# Side-chain swaps in a minibinder for holo-[acyl-carrier-protein] synthase

The surface this binder covers on bacterial holo-[acyl-carrier-protein] synthase is mostly helical, with a loop and a little strand alongside. It combines aromatic and aliphatic side chains with charged ones, mainly arginines. The binder is a helical protein of 68 residues.

Target sequence: MTLGIGNDIIEIERIQANIKKYGQRFLNRVFTKNEQIYCLNRKMPALHLAGRFAAKEAVVKALGTGFSQGISWLDVEILNDANGKPYVSISPLLTQLFASPKLLISISHCHHYATAFAVWSS

Starting binder sequence: SRREINLEKLINAALDVEIRVEFGGSEEEKRRAMDAFREALKEVDESDYDEHIKEALRYYLFWERQRQ

Folding the sequences together gives this model.
């Protein structure tokens, strides 16, 4: 049963602009250390960071909260399995608030945009 | 220090407002970011920083928000 859905689309250049303007402060505010290590070791770091940004937004939209009620960017972590498929890891706060929610995501990129979808299922 | 903590909080709040401006968000997310910014700015106003420094910080953060 689908309990919620969310999506987001962003311009990769805006991620680059925030990195240029705020540097490590932006990265640390939005991305976990694991996410930074993965993305910054890729050929196009901003593309991968944008995908994770969009996925975090999509997840909290699917949960119906946005980044409110004490929920931060760091409560949603986007990781890759052994096959490179992205998946969601959530903080203890979110696990508790939503009774261990089952969350599925998909991330896509084009030259200028990253987009993501999230499904909250039972 | 408390002075460093107040500045760090203000910079992070300004960044949160910038994120909502750059990437959009719900009205609740925008209001929450602006409220945190106002609270952080109030804490700087109530701190032991020199008034000249406080005024410079307000101008810097105002211009950063308006450059979008």
């Amino acid at each position: 049963m689908t309990l919620g859905i969310g999506n987001d689309i962003i311009e990769i250049e805006r991620i680059q602009a925030n990195i240029k303007k705020y540097g490590q402060r932006f990265l640390n505010r939005v991305f976990t250390k694991n996410e930074q290590i993965y993305c910054l070791n890729r050929k196009m770091p901003a593309l991968h960071l944008a995908g994770r940004f969009a996925a975090k937004e999509a997840v909290v939209k699917a949960l119906g909260t946005g980044f409110s009620q004490g929920i931060s960017w760091l409560d949603v972590e986007i990781l890759n399995d052994a096959n490179g498929k992205p998946y969601v890891s959530i903080s203890p706060l979110l696990t508790q608030l939503f009774a261990s929610p089952k969350l599925l995501i998909s991330i896509s990129h084009c030259h200028h945009y990253a987009t993501a979808f999230a499904v909250w299922s039972s | 220090s408390r002075r460093e903590i107040n500045l760090e909080k203000l910079i992070n709040a300004a960044l949160d407002v910038e994120i909502r401006v750059e990437f959009g968000g719900s009205e609740e997310e925008k209001r929450r970011a602006m409220d945190a910014f106002r609270e952080a700015l109030k804490e700087v106003d109530e701190s032991d920083y020199d008034e000249h420094i406080k005024e410079a910080l307000r101008y810097y953060l105002f211009w950063e928000r308006q450059r979008q």

All structures and effects on binding described here were computed by a prediction model, and none was measured in a lab. Each design was made from the best design so far and compared with it.

## N to W at position 12

The binder's N12, on its first helix, made a hydrogen bond to the target's R25. Once W was introduced, the predicted interaction weakened. The model could not place this design reliably, but the large ring may have been too bulky for the site.

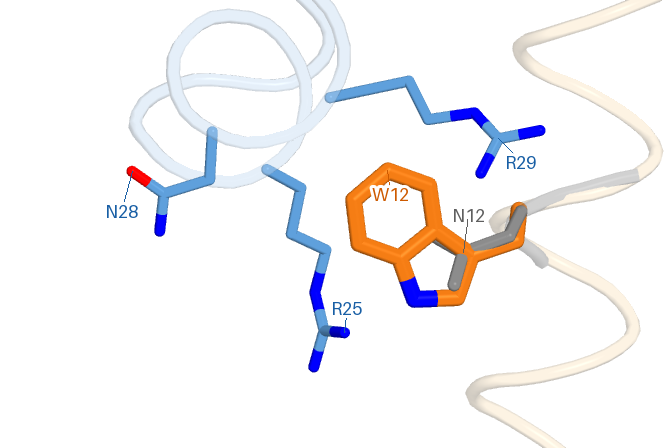
N to W at position 12, with the old side chain in gray, the new one in orange and target residues R25, N28 and R29 in blue. Each close-up shows one of several predicted models, with close polar atoms joined by dashes; a bond that most other predictions lack is treated as absent in the text.

## I to F at position 19

The binder's I19 rested against the target's aromatic F26, F53 and W73. With F in its place, the complex was predicted to form less readily. No dependable structure emerged, though a rigid ring may not have fitted where isoleucine did.

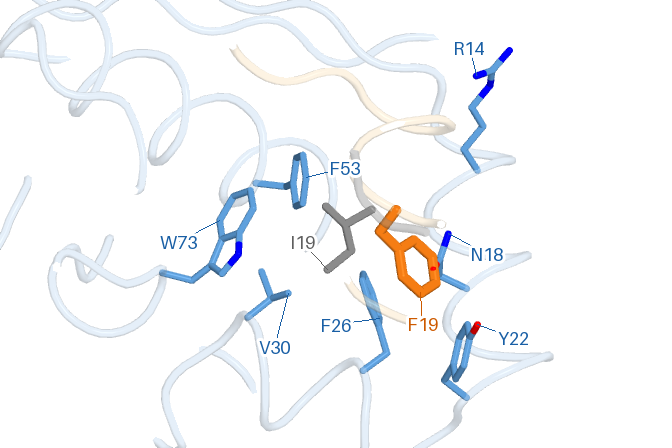
I to F at position 19, laid onto the earlier design's pose, near target F26, F53 and W73.

## L to Y at position 15 and D to E at position 16

The binder's L15 lay against target Y22, R25, F26 and R29, while D16 formed a salt bridge with R29. The variant with Y and E was a weaker predicted binder than the best design so far. Its placement was uncertain. Both swaps added size, and either could have crowded the interface.

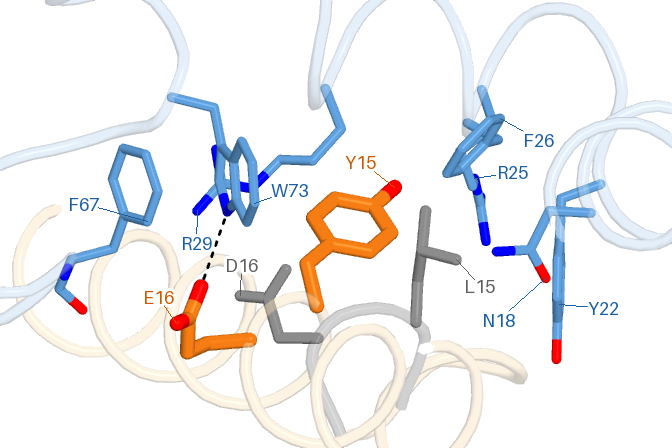
L to Y at position 15 and D to E at position 16, near target Y22, R25, F26 and R29.

## F to L at position 23 and R to V at position 32

The binder's F23 touched target I10, R14, I15, N18 and F53, and R32, on the second helix, leaned on target S68. With L and V engineered in, the target was predicted to find the binder a far tighter partner. Both swaps were carried forward.

L23 kept most of the old contacts, trading N18 for F26, while V32 only grazed S68. Elsewhere, binder D16 settled against target W73, and binder E18 against target K21. The smaller leucine may have let the helix seat better, but neither swap was tried alone, so neither can take the credit.

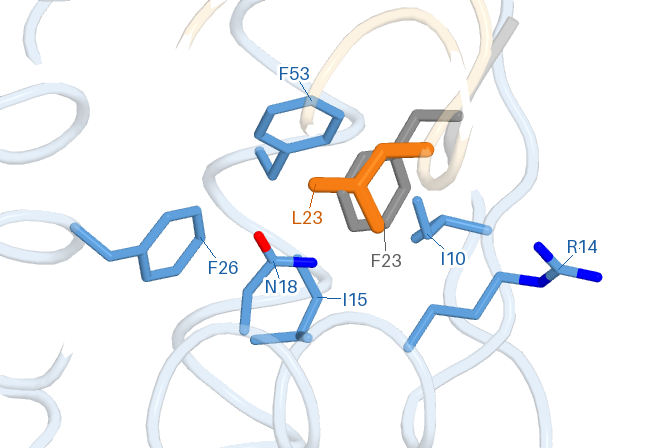
F to L at position 23, with target I10, R14, I15, N18, F26 and F53.

## N to D at position 12 and E to D at position 22

The binder's N12 hydrogen-bonded to target R25, and E22 formed a salt bridge with target R14. With D at both positions, the modelled interaction was essentially unaffected, and the swaps were not kept. D12 made salt bridges with R25 and R29, whereas D22 only brushed R14 and N18. A gain at one position may have offset a loss at the other.

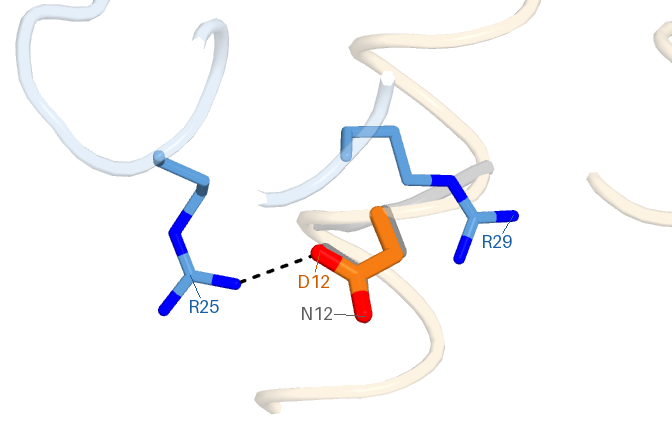
N to D at position 12, with target R25 and R29.

## H to F at position 52

H52, on the binder's third helix, sat against target K21 and Y22. Once F replaced it, the computed interaction weakened. F52 still touched Y22 but no longer K21, suggesting that the smaller, polar ring was a better neighbor for lysine.

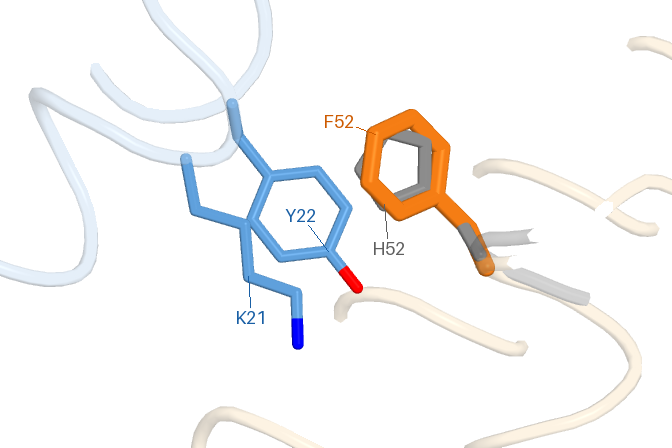
H to F at position 52, with target K21 and Y22.

## I to W at position 19 and L to E at position 23

The binder's I19 and L23 shared the hydrophobic patch around target F26 and F53. With W and E there, the complex was expected to form far less readily. The model found no convincing arrangement. Tryptophan's bulk, the cost of burying glutamate's charge, or both could have been responsible.

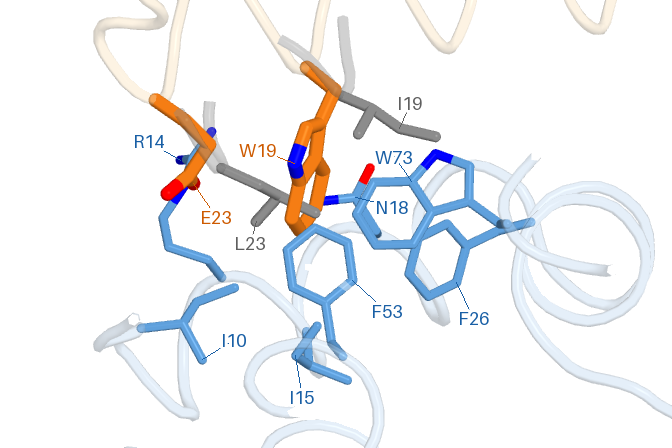
I to W at position 19 and L to E at position 23, near target I10, F26, F53 and W73.

## I to K at position 19

This design changed only the binder's I19, which nestled among target F26, F53 and W73. The K variant was a far weaker predicted binder than the best design so far. Its contacts could not be assigned with confidence, but lysine's charged tip probably suited this greasy patch poorly.

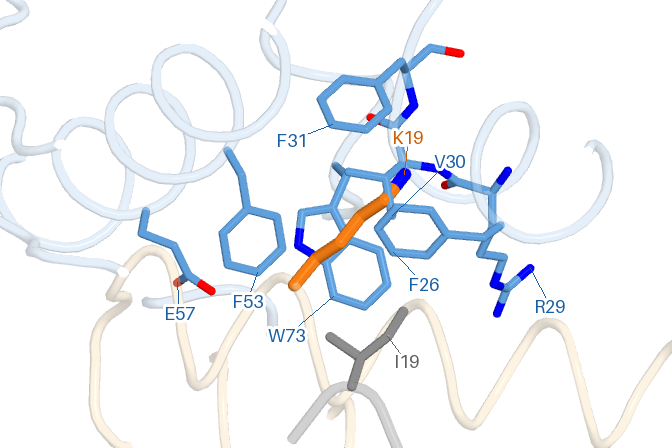
I to K at position 19, laid onto the earlier design's pose, near target F26, F53 and W73.

## E to D at position 29

The binder's E29 lay on the target loop at G66 and F67 and hydrogen-bonded to the F67 backbone, close to the like charge of target E57. With D swapped in, the target was predicted to find the binder a far looser partner.

D29 stayed near E57 and still touched F67, but it lost the hydrogen bond and the G66 contact, and packing shifted elsewhere. The shorter side chain apparently kept the repulsion without reaching the backbone.

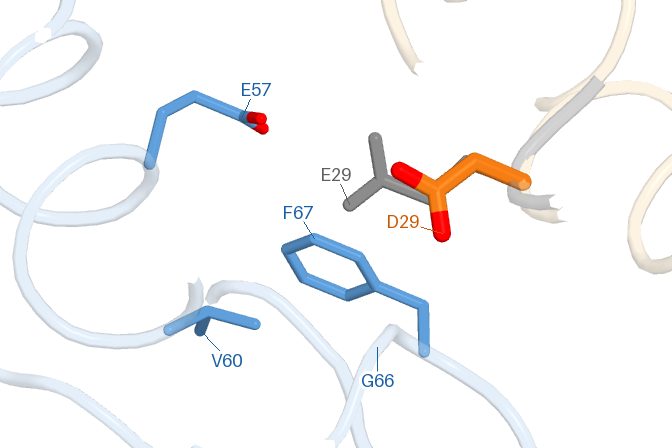
E to D at position 29, with target E57, G66 and F67.

## N to E at position 12

The binder's N12, still hydrogen-bonded to target R25, next became E. The predicted interaction suffered badly, and no trustworthy structure resulted. Aspartate had been tolerated here, albeit alongside another swap, so glutamate's extra length was a likelier cause than its charge.

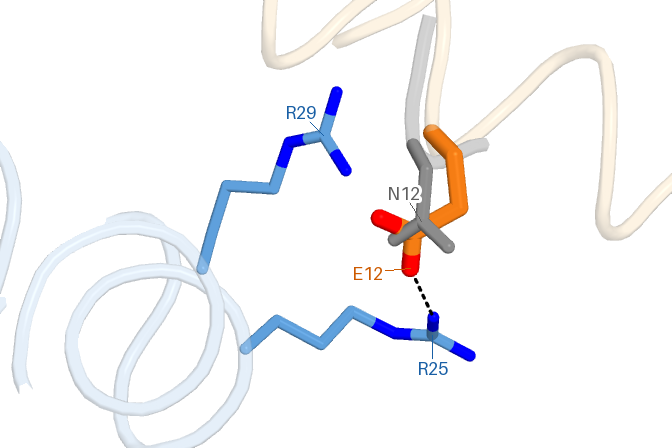
N to E at position 12, with target R25 and R29.

## L to I at position 15

The binder's L15 contacted target Y22, R25, F26 and R29. Once I was introduced, the modelled interaction weakened sharply. The isoleucine touched the same residues, but binder E8 lost its salt bridge to target R25, N12 lost its hydrogen bond to that arginine, and D16 left target W73. Branching closer to the backbone may have nudged these neighbors out of position.

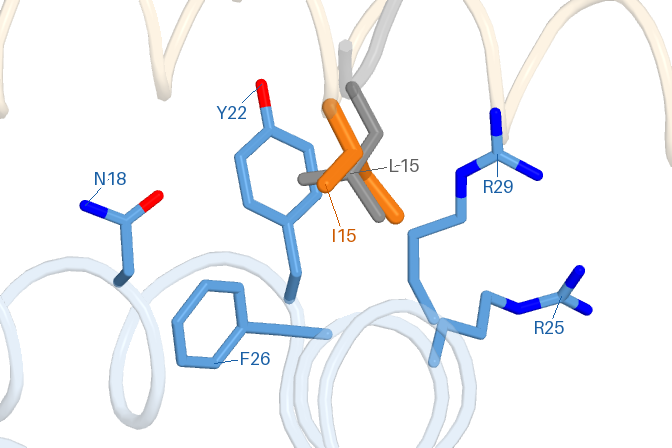
L to I at position 15, with target Y22, R25, F26 and R29.

## E to Q at position 55

E55, on the binder's third helix, formed a salt bridge with target K21. With Q there, the complex was predicted to form less readily. Q55 made no lasting contact with the target. Since the two side chains are similar in shape, the charge was probably what mattered.

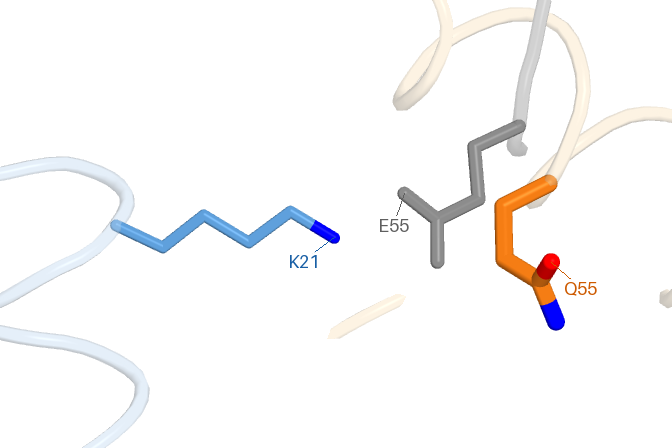
E to Q at position 55, with target K21.

## I to K at position 11

The binder's I11 rested on target R25. The K variant was a stronger predicted binder than the best design so far, and the swap was carried forward. K11 still lay against R25, now bringing like charges together, so the contacts did not explain the gain.

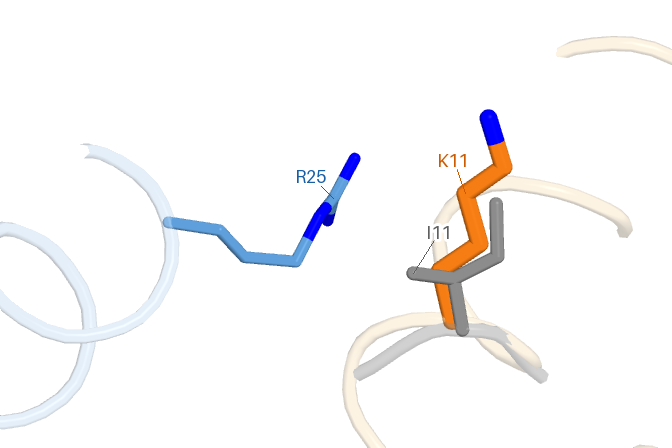
I to K at position 11, with target R25.

## E to R at position 29

The binder's E29 held the target loop at G66 and F67 despite the nearby E57. With R engineered in, the target was expected to find the binder a looser partner.

The arginine removed the repulsion, touched F67 and hydrogen-bonded to the backbone of target I71. Like aspartate, however, it lost G66 and the bond to the F67 backbone. That grip seemed to matter more than relieving the charge clash.

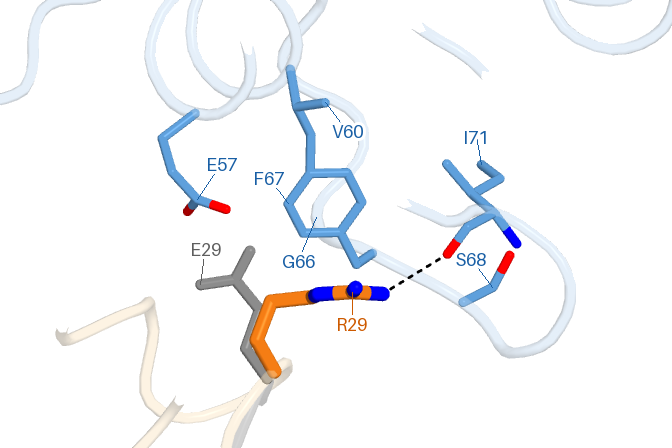
E to R at position 29, with target E57, G66, F67 and I71.

## K to T at position 11

The binder's K11, lying along target R25, was swapped for T. The computed interaction suffered, so lysine stayed. T11 still touched R25, while binder R20 replaced D16 against target W73. The contacts offered no clear reason, though threonine, like isoleucine, branches near the backbone and is generally less suited to a helix than lysine.

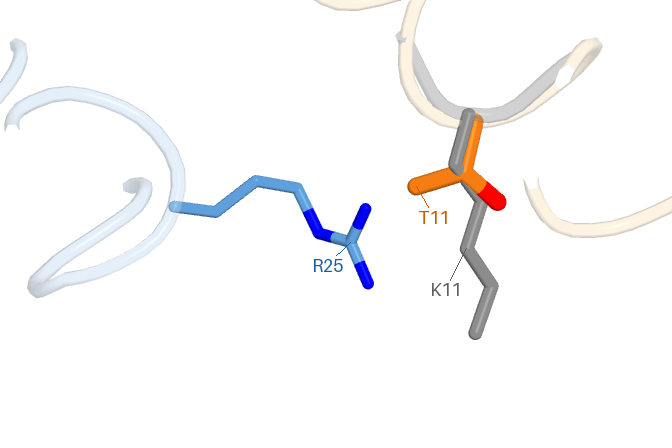
K to T at position 11, with target R25.

## E to A at position 18

The binder's E18 lay against target K21 and Y22, with a salt bridge to the first and a hydrogen bond to the second. Once A was introduced, the predicted interaction strengthened, and the swap was kept.

A18 touched only Y22. Binder E22 gave up its salt bridge with target R14 and took over the bonds to K21 and Y22. Meanwhile, binder L23 gained contact with target N18, and L15 lost target F26. Alanine may have steadied the helix while making room for a neighbor to do the polar work.

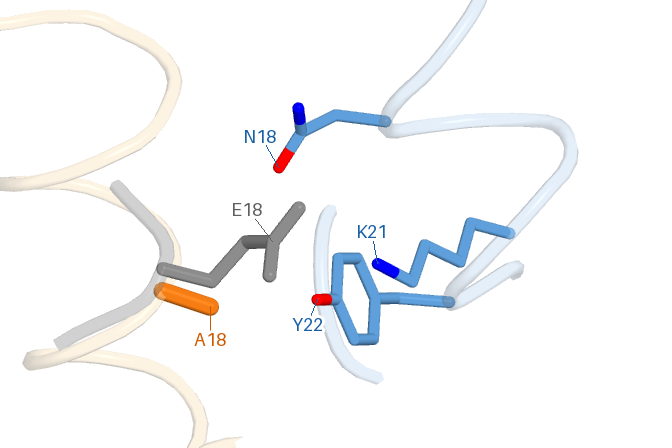
E to A at position 18, with target N18, K21 and Y22.

## The swaps taken together

The best design overall carried I to K at position 11, E to A at position 18, F to L at position 23 and R to V at position 32. It was predicted to bind far better than the start, with a confidently modelled interface.

Final binder sequence: SRREINLEKLKNAALDVAIRVELGGSEEEKRVAMDAFREALKEVDESDYDEHIKEALRYYLFWERQRQ

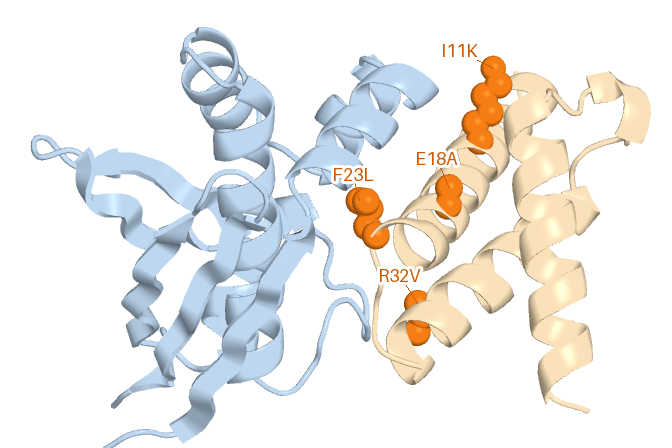
The final complex, with the target in pale blue, the binder in pale orange and the side chains that differ from the start as orange spheres.

## What this target wants from a binder

The predictions favored medium-sized aliphatic side chains along the binder's first helix: L15 against target Y22, R25 and R29, and I19 and L23 on the patch around target F26 and F53. The case for L23 rested on designs that also changed another position.

Around that core, they favored polar groups with suitable reach. Binder E8 and N12 engaged target R25, D16 paired with target R29, and R20 with target E57. Binder E22, H52 and E55 gathered around target K21 and Y22, while E29 held the target's F67 backbone. Lysine was preferred at position 11 and a small alanine at position 18.

The modelled results argued against bulk or charge at position 19, long or large side chains at position 12, isoleucine at position 15, phenylalanine at position 52, and replacing the glutamates at positions 29 and 55. Even swaps as modest as L to I or E to D brought large predicted losses.